# Mutating an antibody Fv against riboflavin kinase

The target is riboflavin kinase from Methanobacteriales, possibly a single domain of the protein.

Target sequence: MRLNGEVTTGLGKAAFFLSQDFYVENFIANCGFKPFPGTLNVIVDDKYLKEINEVKDNCENIIEPDEGFGAVKYIKAVLNDEINGAIVFPAKTQHTENYLEFIAEAKLRDELNLEDGDTVTIEF

Starting Fv, heavy chain (HC) and light chain (LC): VH: QITLKESGPTLVKPTQTLTLTCTFSGFPADSDDELLSWIRQPPGKALEWLASILDEDTKRNNPSLKSRLTVTKDTSKNQVVLTMTNMDPVDTATYYCARIDLANPDSRAFDIWGQGTLVTVSS VL: DIQMTQSPSSLSTSVGDRVTITCRASQDVSDFLAWYQQKPGKAPKLLIYAADSLQSGVASRFSGSGSGTDFTFTISSLQPEDVATYFCQQGYSFPFTFGQGTKLEIK

A model of the two together, with the target as the first chain:
């Protein structure tokens, strides 16, 4: 799937908790990178929601915590045809489904000189 | 306007259980932007983070205190409660309730603090 | 745990002087570093977050810099009301940890 979205601010909750040693070790083992302790947050057009929900519902990539932390689904993805990372879906999100959280090894705002409102492309 | 206020006993005896309450206002009790935390400061010493809670499924305790800590959030009373078992004189400190604003992805800092409450652990 | 080490432990200087305090983290904390001011009997006050961002309502004479493991806090021109203890905190990972503090006094 390939989609375009706009960078947004103020949504670091999942990345804040996902940056802890438990999740980091799982991302190294399963995805091959140590995530930067923050997400790139992206709002996508509602036209993508049905397909995103189908991908999320059929996702078999799950990090199951062993100490009562929430489970996280993830999908390996490529940002702007150049940056390898993953889309993360926390088990209980309070955001709208048109809101995606992308993780990578680099701080993507700095690496790509991104600001709010900039368009990015995610392929997964 | 966000406010945090600590309440509880000021004197406990060794081995007793301490229960402290942080009463909060100025944001919805079920907000997922307000990471409420307990932090203590022994007299003349560095601050020590004890626990953080967003909700009952999303919370952390300082591993150095093992199972001595329980943190809970009561949204009906706008309260976060810290329970600390087996108190010892070395646990004498000022105990603070403090907030991290999770809506600011760059913050990771405690921008709002309660006044603190001194807890003395003494025979 | 990430250890935060401040230098100096105490400092005595004159009104109008430039004050510099350093903080070193035992491992990379990116820019998730905060600086606090604490006066006797009071709760800490956040001055700087994200290494170099000034908290709302804080005087512009306070500033911070650095990333990774080495951080600097500066008061450009010391004022009488700046007598306090200053300390850093990393927000990179749990457990959040604080420096031991720097006590600032006026000669």

The site spans helical residues, including Lys13, Phe16, Phe17 and Gln20, and loop residues such as Pro37, Phe69 and Lys107. It combines hydrophobic rings with polar and positively charged side chains. Antibody residues always carry HC or LC here, and unprefixed residues belong to the target. Numbering is sequential along each chain.

All structures and effects on binding are computed predictions, not measurements. Each mutant is built on the running best, initially the starting Fv, and compared with it. Its mutations carry forward only if it does better.

## 1. HC R108F + LC F32V

Predicted affinity is essentially unchanged. HC Phe108 gives up the arginine's hydrogen bond to the Pro37 backbone and lies against Ala15, Phe16 and Pro37. LC Val32 touches Phe36 as well as Pro37. The pose shifts, gaining a salt bridge to Lys13 and losing a hydrogen bond to Gln20, so the changes may cancel.

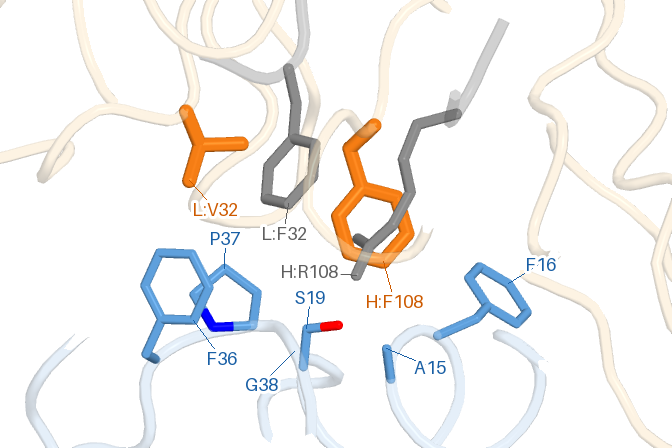
HC R108F + LC F32V beside Phe16, Phe36 and Pro37, with old side chains gray, new ones orange and target residues blue. In every panel, a dashed line is a polar contact in that particular model; the text goes by what most predictions agree on, which may be fewer bonds.

## 2. HC R60Y + HC D106Y + LC F94Q

The modelled interface holds about level. HC Tyr60 trades Phe69 for Phe16, Phe17 and Gln20, while HC Tyr106 newly reaches Lys107 and hydrogen-bonds to Arg109. LC Gln94 loses the phenylalanine's packing and its backbone hydrogen bond to Gln20, perhaps offsetting those gains.

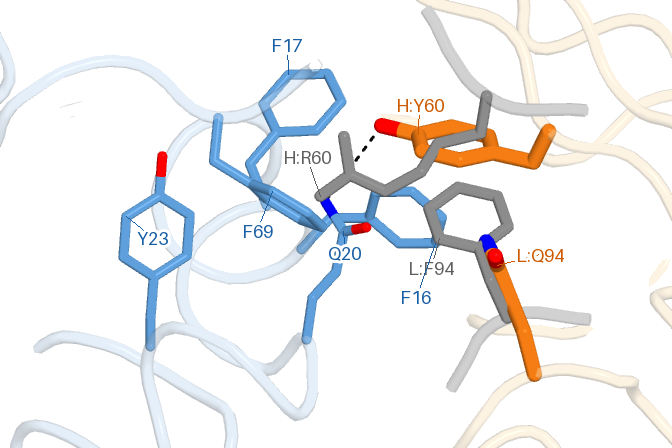
HC R60Y + LC F94Q with Phe16, Phe17, Gln20 and Phe69.

## 3. HC R108S + LC F32W

This pair is predicted to diminish binding. HC Arg108 and LC Phe32 both meet Pro37 in the running best, but the mutant cannot be placed reliably. Serine may be too short to replace arginine's reach, though no contacts confirm this.

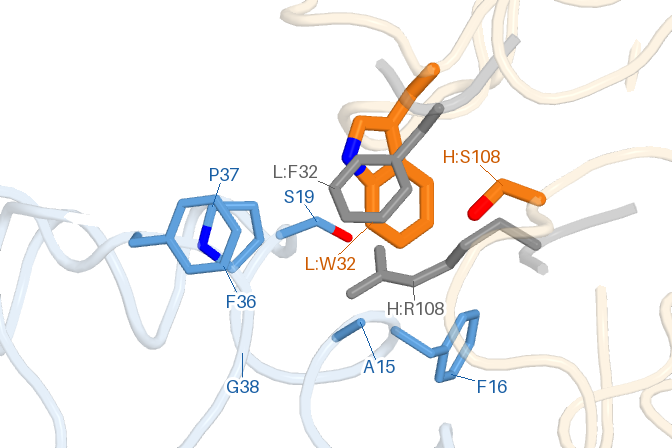
HC R108S + LC F32W near Phe16, Phe36 and Pro37.

## 4. HC T58F + LC D31E

The modelled interface improves, making this the running best. HC Phe58 contacts Phe16 and Phe17, where threonine meets only Phe17. The longer LC Glu31 preserves the salt bridge to Lys107. Added aromatic packing could explain the gain, as could new contacts elsewhere, including LC Ser30 against Pro37.

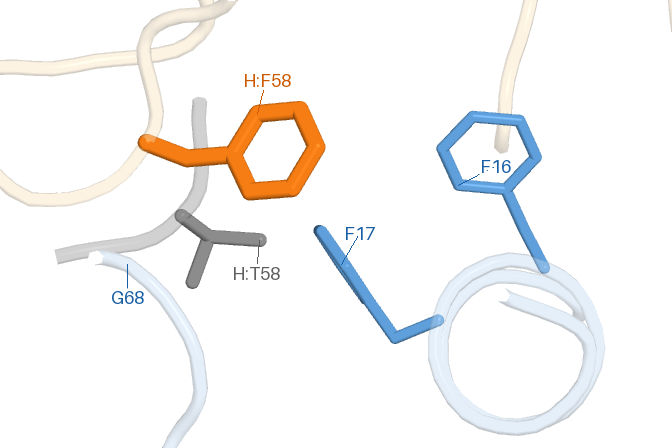
HC T58F beside Phe16, Phe17 and Gly68.

## 5. HC D33S + HC R108Y + LC F32M

Predicted affinity is lower. The mutations remove the HC Asp33 charge that pairs with Lys13, the HC Arg108 group that hydrogen-bonds to Ser19, and the LC Phe32 ring on Pro37. Without a dependable pose, the cause remains open.

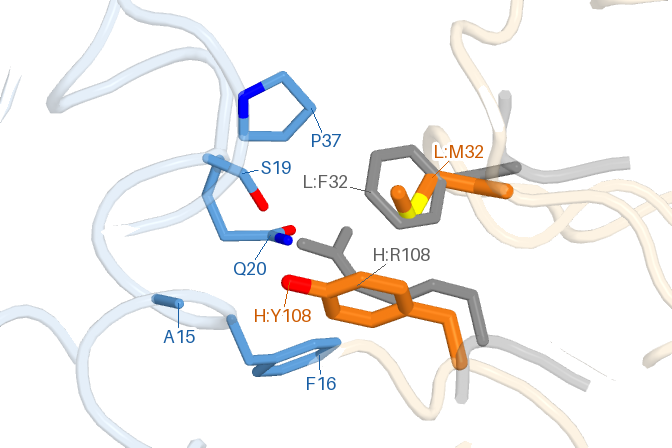
HC R108Y + LC F32M with Phe16, Ser19 and Pro37.

## 6. LC S30Y + LC S93K

These mutations are predicted to boost binding greatly, and both carry forward. LC Tyr30 spans Phe36 and Pro37, whereas serine reaches only the proline. LC Lys93 turns a glancing contact with Asp21 into a salt bridge. A broad ring suits the hydrophobic loop and a positive charge suits the aspartate, so both may contribute.

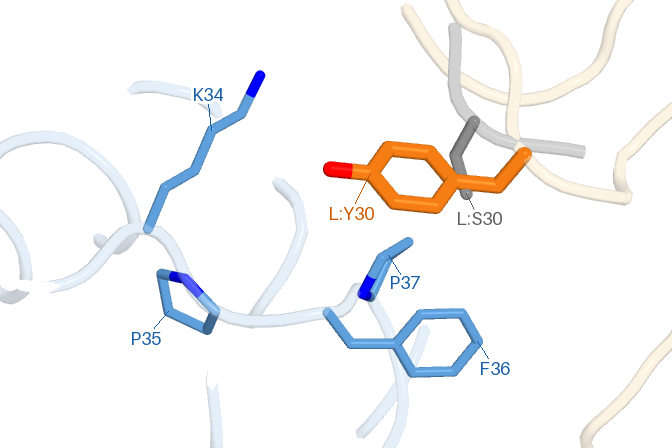
LC S30Y beside the target loop from Lys34 to Pro37.

## 7. HC D57Y + LC Y30D

The modelled interface deteriorates sharply. In a shifted pose, HC Tyr57 gains contacts with Gly70, Ala91 and Lys92. However, LC Asp30 loses hold of Phe36 and Pro37, and LC Phe32 and LC Tyr92 also leave Pro37. Uncovering this loop probably costs more than the new contacts return.

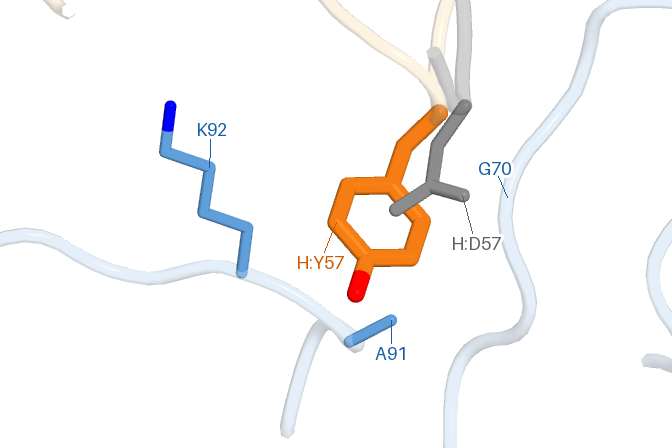
HC D57Y near Gly70, Ala91 and Lys92, with the old binder laid onto the new pose.

## 8. HC L35Y + LC Y30M + LC F94Q

Predicted affinity is much lower. The LC Tyr30 ring on Phe36 and Pro37 disappears, as does the LC Phe94 ring on Phe16, while HC Tyr35 adds bulk near Phe16. Lost aromatic packing is a plausible cause, but the pose is too uncertain to tell.

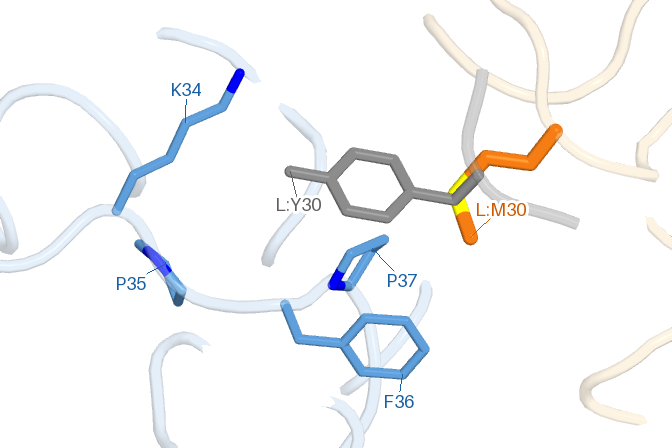
LC Y30M with Phe36 and Pro37.

## 9. HC R108K + LC E31D + LC F32R

Binding is predicted to diminish. HC Lys108 stays against Phe16 but lacks arginine's hydrogen bond to Ser19. LC Asp31 still pairs with Lys107, and LC Arg32 adds a hydrogen bond to the Pro37 backbone. With so much retained, the contacts do not clearly explain the decline.

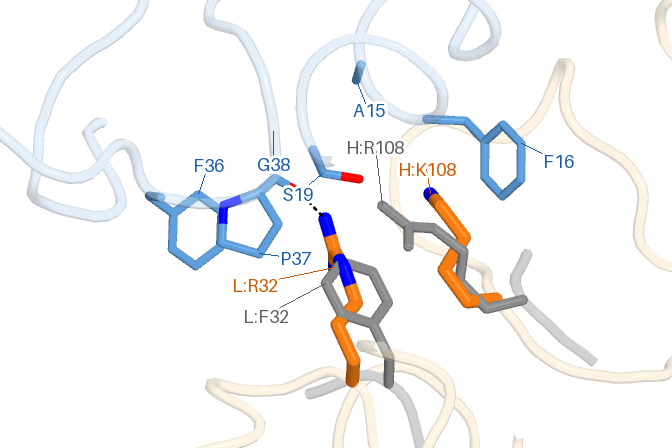
HC R108K + LC F32R near Phe16, Ser19 and Pro37.

## 10. LC Y30N + LC F94Y

The result is a far lower predicted affinity, and no trustworthy pose emerges. LC Asn30 offers little hydrophobic surface for Phe36 and Pro37, while LC Tyr94 adds a hydroxyl to a ring that rests on Phe16. Either could be unfavorable.

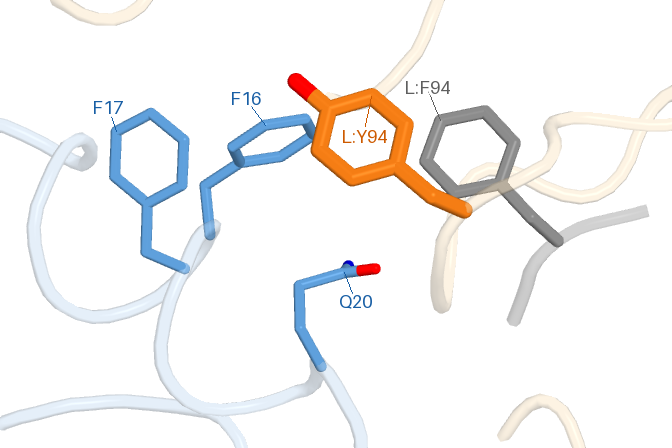
LC F94Y beside Phe16, Phe17 and Gln20.

## 11. HC D32E + LC F32W + LC Y92L

Predicted affinity is higher, and this mutant becomes the running best. HC Glu32 keeps the salt bridge to Lys13 and also bonds to it through the backbone. LC Trp32 extends to Phe36. LC Leu92 stays on Pro37 and adds a backbone hydrogen bond to Gln20. HC Arg108 also regains its bond to the Pro37 backbone, so the benefit may be spread across the interface.

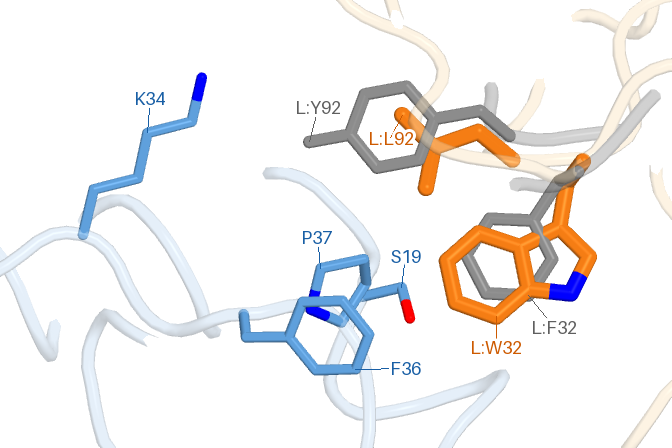
LC Y92L + LC F32W with Ser19, Phe36 and Pro37.

## 12. HC D57S + HC R108L + LC L92A

This combination is predicted to diminish binding severely. HC Leu108 still touches Phe16, but its side chain cannot hydrogen-bond to Ser19 or the Pro37 backbone. The small LC Ala92 no longer reaches Pro37, and HC position 57 is marginal either way. A looser grip around Pro37 is again a likely cause.

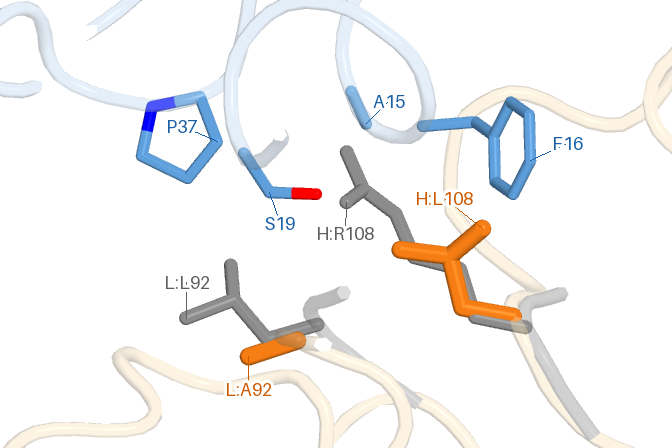
HC R108L + LC L92A near Phe16, Ser19 and Pro37.

## 13. LC Y30M + LC G91I

The modelled interface deteriorates. LC Met30 retains Pro37 but loses Phe36, and LC Ile91 finds no lasting partner. The LC Glu31 salt bridge and the HC Arg108 bond to Pro37 also vanish, suggesting that the disturbance spreads beyond the mutated positions.

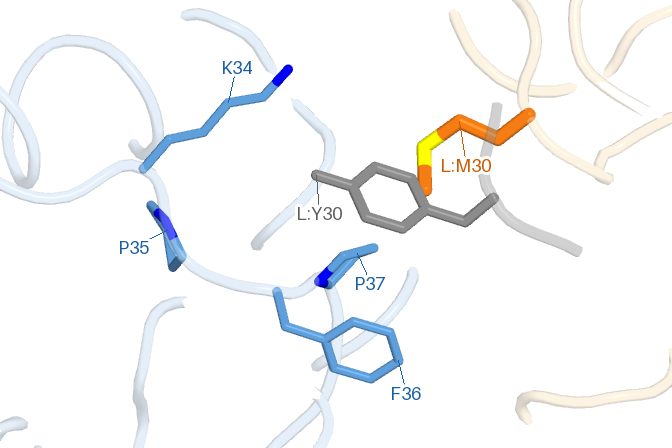
LC Y30M beside Lys34, Pro35, Phe36 and Pro37.

## 14. LC E31D + LC S53K + LC K93S

Here predicted affinity is lower. LC Asp31 maintains the pairing with Lys107, and LC position 53 has no stable contact before or after. LC Ser93 forfeits the Asp21 salt bridge, and neighboring LC Phe94 loses its backbone bond to Gln20. These losses are the likeliest explanation.

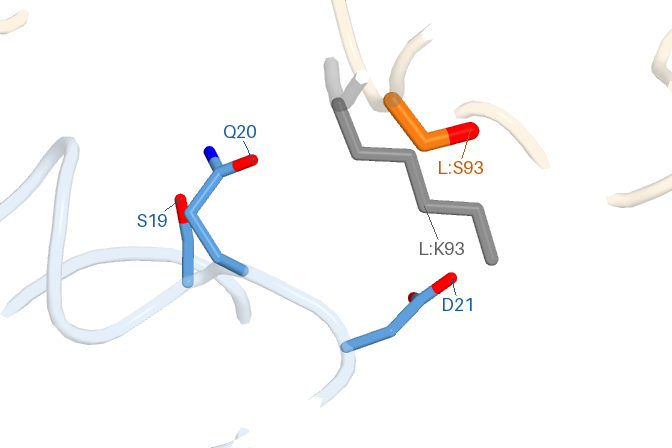
LC K93S with Ser19, Gln20 and Asp21.

## 15. HC R60L + HC P105A + LC Y30F

Together these are predicted to diminish binding. HC Leu60 remains against Phe69 but loses arginine's hydrogen bond to the Glu67 backbone, and HC Ala105 only grazes Gly12, where proline sits snugly. LC Phe30 keeps both Phe36 and Pro37, so this mutant does not establish that the tyrosine hydroxyl matters.

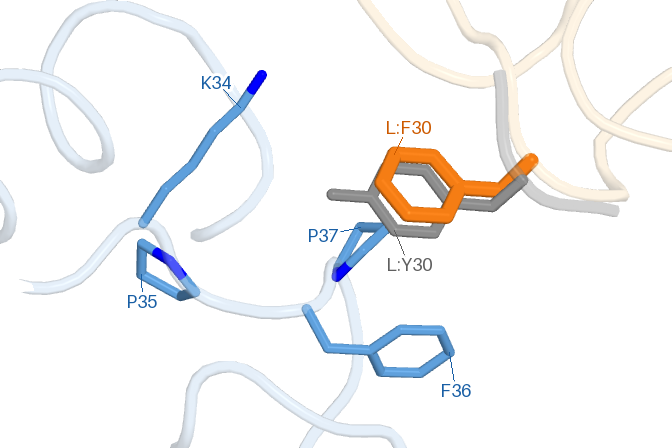
LC Y30F near Phe36 and Pro37.

## 16. HC F58T + LC W32F + LC S53K

The modelled interface improves, and these mutations are kept. HC Thr58 and LC Phe32 restore the starting residues, narrowing their contacts to Phe17 and Pro37 respectively. LC Lys53 does not engage the target. Elsewhere, HC Leu54 meets Lys13, HC Arg60 meets Gly68, and HC Leu102 forms a backbone hydrogen bond with Gly12. Smaller side chains may let the loops settle better, although contacts at the mutated positions do not explain the gain.

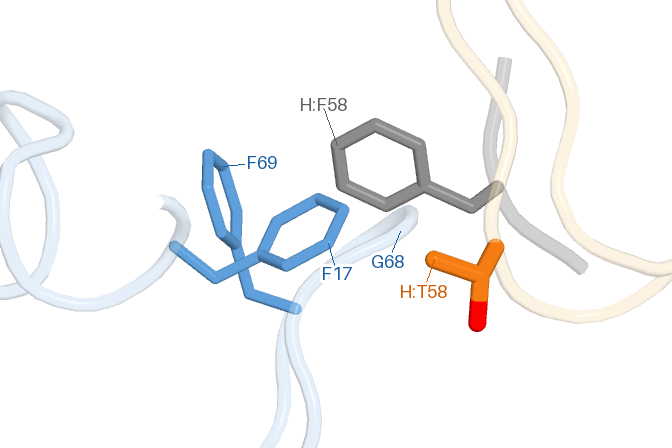
HC F58T beside Phe17, Gly68 and Phe69.

## The final design

Mutant 16 is the overall best, with a confidently modelled interface and a far higher predicted affinity than the starting Fv. Its net mutations are HC D32E + LC S30Y + LC D31E + LC S53K + LC Y92L + LC S93K.

Final sequence: VH: QITLKESGPTLVKPTQTLTLTCTFSGFPADSEDELLSWIRQPPGKALEWLASILDEDTKRNNPSLKSRLTVTKDTSKNQVVLTMTNMDPVDTATYYCARIDLANPDSRAFDIWGQGTLVTVSS VL: DIQMTQSPSSLSTSVGDRVTITCRASQDVYEFLAWYQQKPGKAPKLLIYAADKLQSGVASRFSGSGSGTDFTFTISSLQPEDVATYFCQQGLKFPFTFGQGTKLEIK

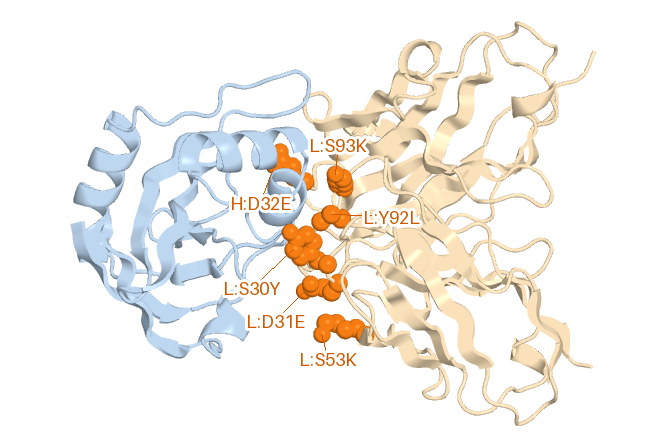
The final complex, with the target pale blue, the binder pale orange and side chains that differ from the start as orange spheres.

## What this target wants from a binder

Because every mutant combines mutations, preferences at single positions are inferences.

The predictions favor hydrophobic cover for Phe36 and Pro37: an aromatic LC Tyr30, supported on the proline by LC Phe32 and LC Leu92. On the helix, LC Phe94, LC Phe96 and HC Leu102 cover Phe16, while HC Leu54 and HC Thr58 meet Phe17. HC Arg108 links helix and loop, resting on Phe16 while hydrogen-bonding to Ser19 and the Pro37 backbone. HC Arg60 similarly combines packing and hydrogen bonding around Gly68 and Phe69.

Around this core, the predictions favor complementary charges: HC Glu32 for Lys13 and Lys92, HC Asp55 for Lys92, LC Glu31 for Lys107, and LC Lys93 for Asp21.

They argue against replacing LC Tyr30, especially with a small polar residue, and against removing the LC Lys93 charge. No mutant that replaces HC Arg108, HC Arg60 or LC Phe94 does better than break even. Extra bulk is not reliably helpful either, since the best design does without both HC Phe58 and LC Trp32.